# Editing a helical minibinder against AmhM

Our starting design was a minibinder of 71 residues, with two helices that lay across a sheet and a neighbouring helix of its target, the ammonium/H(+) antiporter subunit AmhM from Alkalihalophilus pseudofirmus.

The target sequence: MKITSGDLPGVGKKISFITSEGSMVVLVIHHTGKREMYFFDDADDDEVSFSLTLSAEETKQMGAQLLGAILNPADTDKIDRIKLIRKQVVVEWIDITKHSPIISKSIAQIEKMKPKGISIVGVFKNDEMMVDPEPTLVLEKGDTLMAVGKRDAIQKFEELCACKENN

The starting binder: REALLRRLQREYIQLSAALYRKVLKILDDDPENGASDDEKRIVASQIVEEQMPPPARRADDILARADAAAQ

Every structure and outcome here was computed, and none was confirmed by experiment.

The binder's first helix laid L15, L19, V23 and I26 on the hydrophobic face of the target's sheet, while R21 and K22 paired with target D132. Its second helix set I42 and V43 against target I82, and offered acidic side chains to target K78, R81 and R86. Each mutant was made from the best design so far, which I'll call the reference.

## 1. R21Q

We began with R21Q, in the first helix, where the arginine formed a salt bridge with target D132. Versus the reference, the mutant was predicted to bind about equally well. The glutamine made no lasting contact, but binder K22 still paired with D132, which may have made a second positive charge dispensable. The edit was not kept.

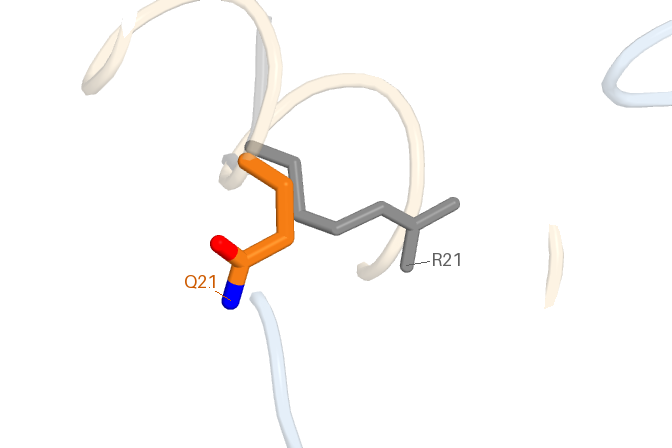
R21Q, with the old binder laid onto the new pose, has the old side chain in gray and the new in orange; target residues, blue in close-ups, are too distant to appear. In every panel, a dashed line is a polar contact in that particular model; only those that persist from model to model count as bonds in the text.

## 2. L15A, E50D and P54Y

Next came L15A, E50D and P54Y. The leucine had rested on target M129, V131 and M146, the glutamate had paired with target R86, and the proline had no stable partner. When these went into the binder, predicted affinity held, and the reference stayed.

The alanine only grazed the sheet, the aspartate kept the salt bridge, and the tyrosine found nothing to hold. Binder E11 gained contacts with target E128 and M129, perhaps offsetting the lost packing.

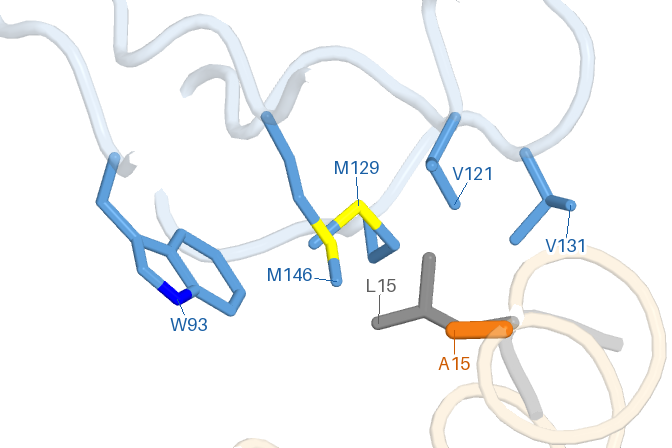
L15A is shown with target W93, V121, M129, V131 and M146.

## 3. N33V, A35I and D38F

N33V and A35I changed the binder's loop, where N33 lay against target I85 and A35 brushed it, while D38F replaced a partner of target K78. Against the reference, this mutant tied on predicted affinity and was set aside.

The valine hardly reached I85, the isoleucine settled on target I82 and I85, and the phenylalanine met target Q65 and A69. Salt bridges to target K78 and R81 disappeared, so the added hydrophobic contact may only have paid for what was lost.

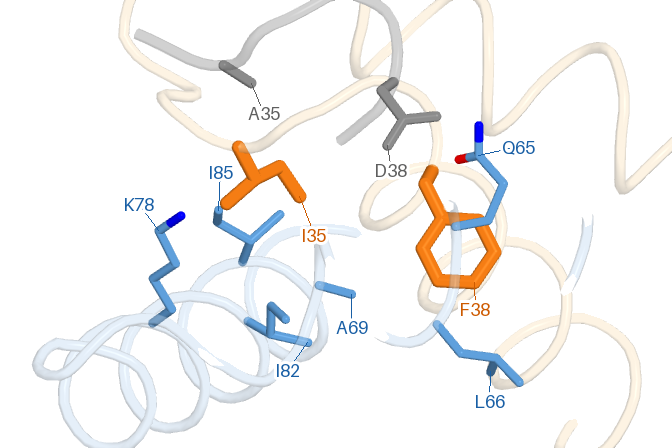
A35I and D38F appear with target Q65, L66, A69, K78, I82 and I85.

## 4. A35V and I47L

A35V enlarged that same loop alanine near target I85, and I47L reshaped a second-helix residue that sat on target V89. According to the prediction, the pair made the binder worse at holding the target, and both were dropped.

The valine leaned on I85 and the leucine touched target R86, V89 and V91, while binder L27 and N33 let go of I85. The new shapes possibly disturbed nearby packing, but we can't assign the loss to either edit alone.

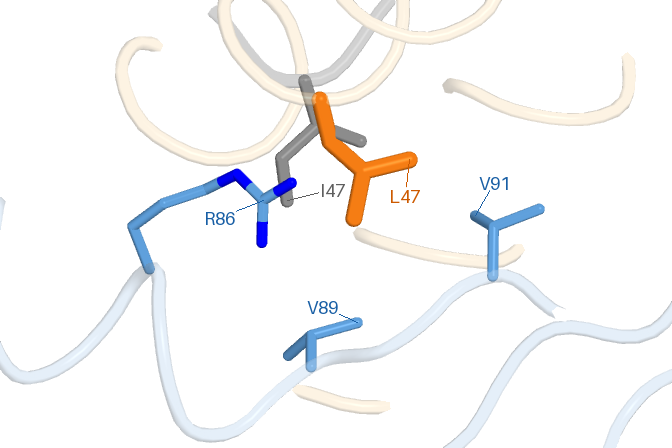
I47L is shown with target R86, V89 and V91, with the old binder laid onto the new pose.

## 5. Q46E, P53G and P54Y

Q46E, P53G and P54Y all fell in the second helix. The glutamine had hydrogen-bonded to target R86, and neither proline had a lasting contact. Here's what the three did to this binder: they raised its predicted affinity, giving us a new reference.

The glutamate formed a salt bridge with R86, the tyrosine lay on target W93, and the glycine stayed free. Farther along, binder P55, R58 and I62 reached target W93, F124 and D127, respectively. Removing two rigid prolines may have let this stretch settle against the sheet, though the edits shared the credit.

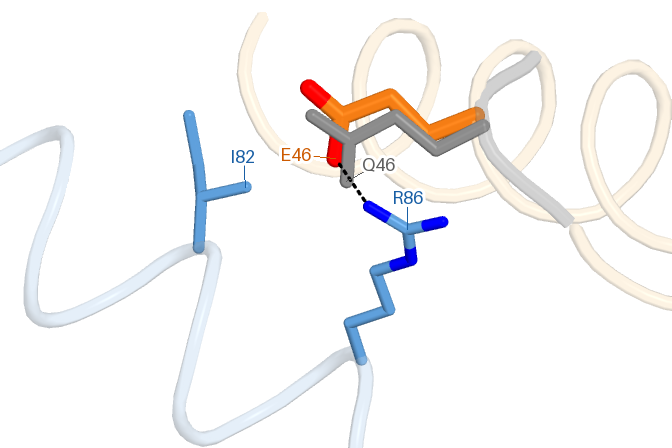
Q46E appears with target I82 and R86.

## 6. Q51G and P55Y

Q51G removed a side chain that rested on target V91, and P55Y replaced the proline touching target W93. Versus the reference, this mutant was predicted to bind slightly better, and both edits were carried forward.

The glycine's backbone hydrogen-bonded to W93, while the new tyrosine spanned target W93 and M129. An aromatic ring plausibly suited that hydrophobic patch, but this comparison alone couldn't separate the two edits.

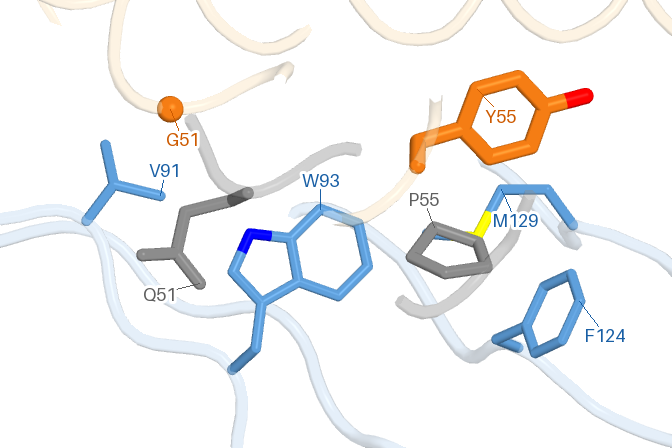
Q51G and P55Y are shown with target V91, W93, F124 and M129.

## 7. G51Q

G51Q put glutamine back where the glycine's backbone had bonded to target W93. With this single edit, modelled affinity rose slightly, and the mutant became the reference.

The glutamine both covered target V91 and hydrogen-bonded to W93, a combination that probably explained its edge. Notice that we now had mutant 5 plus P55Y alone, which pointed to the tyrosine as the source of the previous gain.

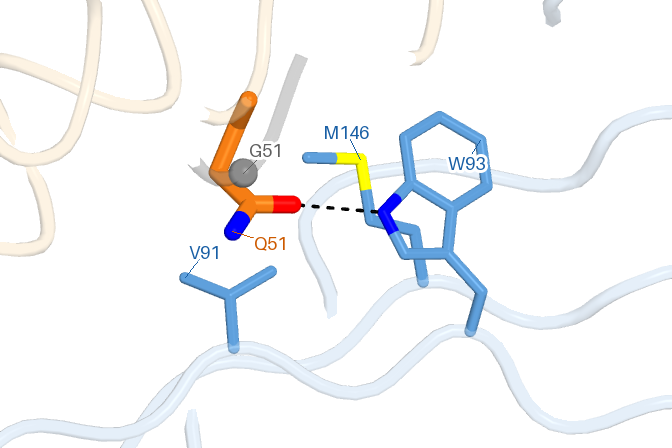
G51Q appears with target V91, W93 and M146.

## 8. I42Y

I42Y placed an aromatic ring in the second helix, where isoleucine had met target I82. Against the reference, the mutant came out level on computed affinity and was not adopted.

The tyrosine leaned on the same I82. Apparently either side chain could cover it, and the extra bulk found no additional partner.

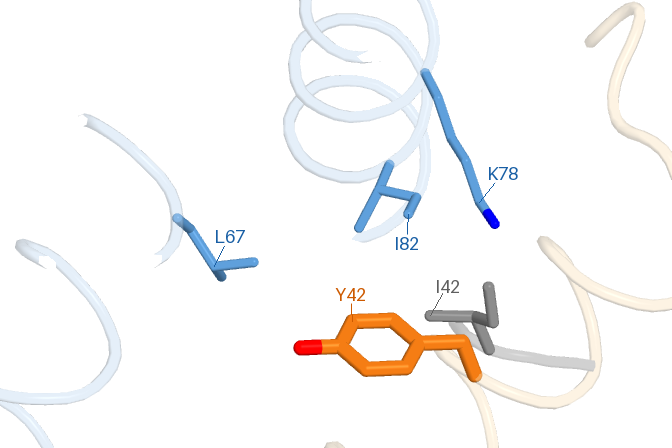
I42Y is shown with target L67, K78 and I82.

## 9. E11N and N33W

Now consider E11N and N33W. The first-helix glutamate had hydrogen-bonded to the backbone of target M129, close to the like charge of target E128, and the loop asparagine had touched target I85. According to the prediction, the binder became no better or worse at holding the target, so the reference stood.

Binder N11 shed the charge conflict but also the hydrogen bond. The tryptophan spread over target L84, I85 and Q88, with its backbone bonded to target R81. Contacts lost elsewhere may have cancelled those gains.

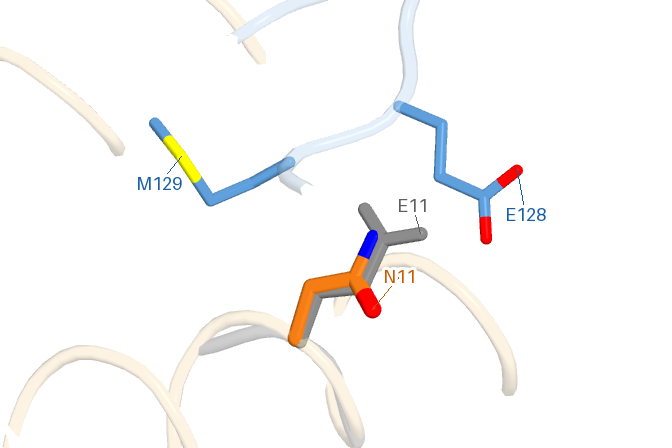
E11N appears with target E128 and M129.

## 10. R7K and Q51G

R7K changed a first-helix arginine that bonded to the backbone of target D127 and paired with target E128. Q51G again removed the glutamine at target V91 and W93. Here's what they did: they lowered predicted affinity slightly, and neither was kept.

The lysine touched E128 without either polar link, and the glycine offered only its backbone bond to W93. Given mutant 7, losing the glutamine could have accounted for the decline.

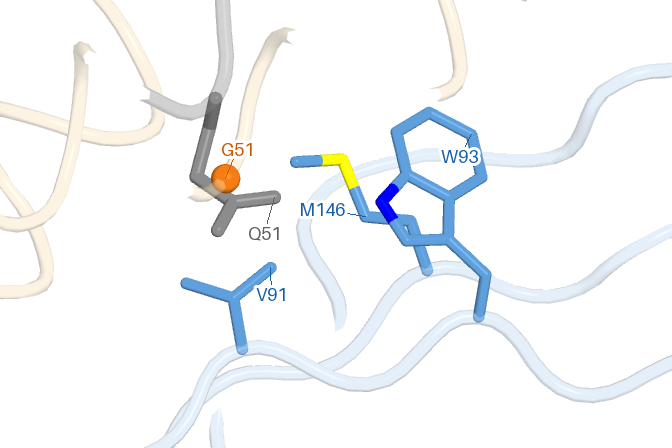
Q51G is shown with target V91, W93 and M146.

## 11. E46L, G53K and Y55P

This mutant combined E46L, G53K and Y55P. The glutamate had formed a salt bridge with target R86, the glycine had no partner, and the tyrosine had lain on target M129. Versus the reference, it was expected to bind about as well, and nothing was carried forward.

The leucine still lay along R86, the lysine stayed free, and binder P55 and Y54 both met target W93. That repacking may have made up for the missing salt bridge and ring.

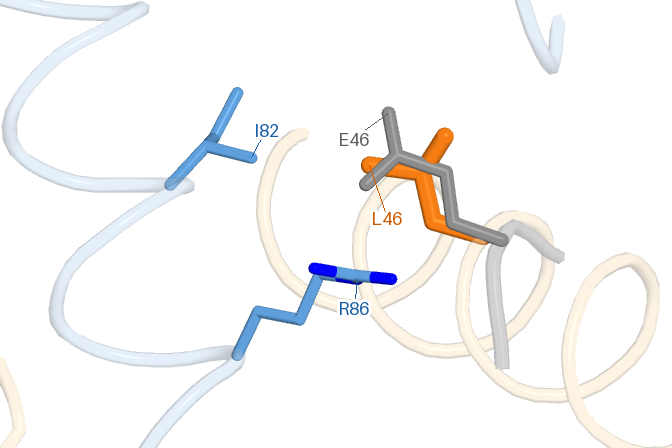
E46L appears with target I82 and R86.

## 12. R7K and E46L

R7K and E46L then came together, replacing the arginine at target D127 and E128 and the glutamate at target R86. When both went into the binder, computed affinity held, leaving the reference in place.

The lysine scarcely reached either acidic residue, while the leucine stayed against R86. Two salt bridges had gone at no clear cost, suggesting that neither was essential, although new contacts elsewhere, including binder E49 with target R35, may have compensated.

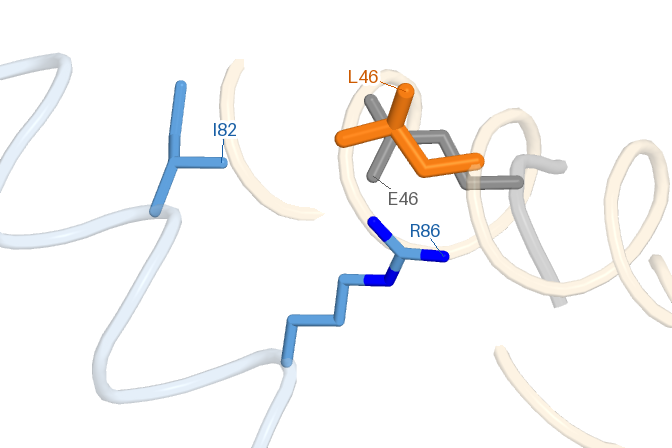
E46L is shown beside target I82 and R86.

## 13. E11Q and E39D

E11Q neutralised the glutamate beside target E128 and M129. E39D shortened one that touched target K78 and I82 and paired with target R81. Against the reference, the mutant tied on modelled affinity and was left behind.

The glutamine kept the bond to the backbone of M129, and the aspartate kept R81 and I82. As in mutant 9, removing the like charge brought no net gain, so that repulsion was probably mild.

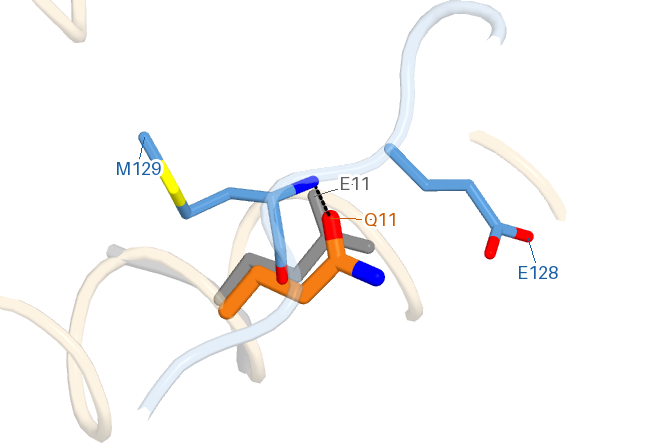
E11Q appears with target E128 and M129.

## 14. E46F, Q51G and Y55P

E46F, Q51G and Y55P replaced the glutamate at target R86, the glutamine at target V91 and W93, and the tyrosine at target M129. According to the prediction, they left the binder worse at holding the target, and they were discarded.

The phenylalanine lay against target L67 and R86, and the proline met W93. The glycine only skimmed the sheet, this time without a hydrogen bond. Losing the glutamine likely contributed, though the other edits may have added to the cost.

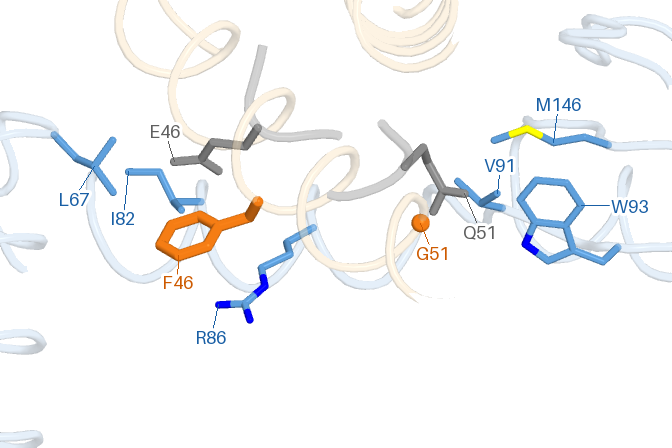
E46F and Q51G are shown with target L67, I82, R86, V91, W93 and M146.

## 15. R21Q, K25Q and Y55P

R21Q removed a partner of target D132, K25Q changed a first-helix lysine with no stable contact, and Y55P took the ring off target M129. Here's what that did: it left predicted affinity about unchanged, and the reference stayed.

Neither glutamine engaged the target, and the proline rested on target W93. Fresh packing by binder L19 on target V91 and binder L27 on target I85 may have balanced the losses.

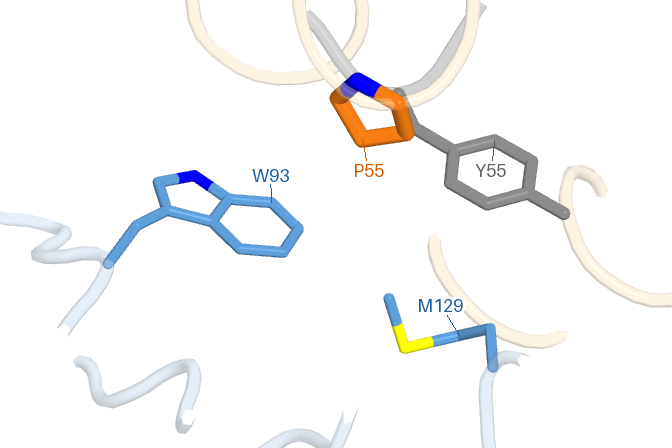
Y55P appears with target W93 and M129.

## What this target wanted

The best design was mutant 7, which carried Q46E, P53G, P54Y and P55Y and was predicted to bind far better than the start, with a confidently modelled interface.

Its sequence: REALLRRLQREYIQLSAALYRKVLKILDDDPENGASDDEKRIVASEIVEEQMGYYARRADDILARADAAAQ

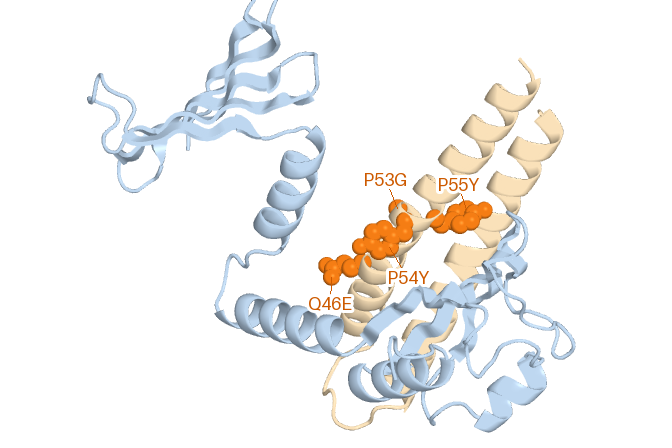
The whole final complex shows the target in pale blue and the binder in pale orange, with side chains that differ from the start as orange spheres.

So what should you take away? The predictions favored a hydrophobic core, with binder L15, L19, V23 and I26 on the sheet, and I42, V43 and I47 along the target's stretch from I82 to V89. Around it, binder K22 met target D132, and acidic side chains at 30, 38, 39 and 50 faced the target's lysines and arginines. Several of these positions were never varied, so their importance was inferred from structure alone.

The clearest gain came when binder prolines 53 and 54 were replaced alongside Q46E, extending the interface toward target W93, F124 and D127. At binder position 51, the predictions favored glutamine, which could both pack and hydrogen-bond. Tyrosine at 55 helped in one setting, though proline was tolerated in some combinations, and 46 accepted glutamate or leucine against target R86.

The predictions argued against glycine at binder position 51, especially together with E46F and Y55P, and against pairing A35V with I47L. Extra bulk in the loop or at 42 brought no net benefit. What they favored was an intact core and a second helix that stayed against the sheet around target W93.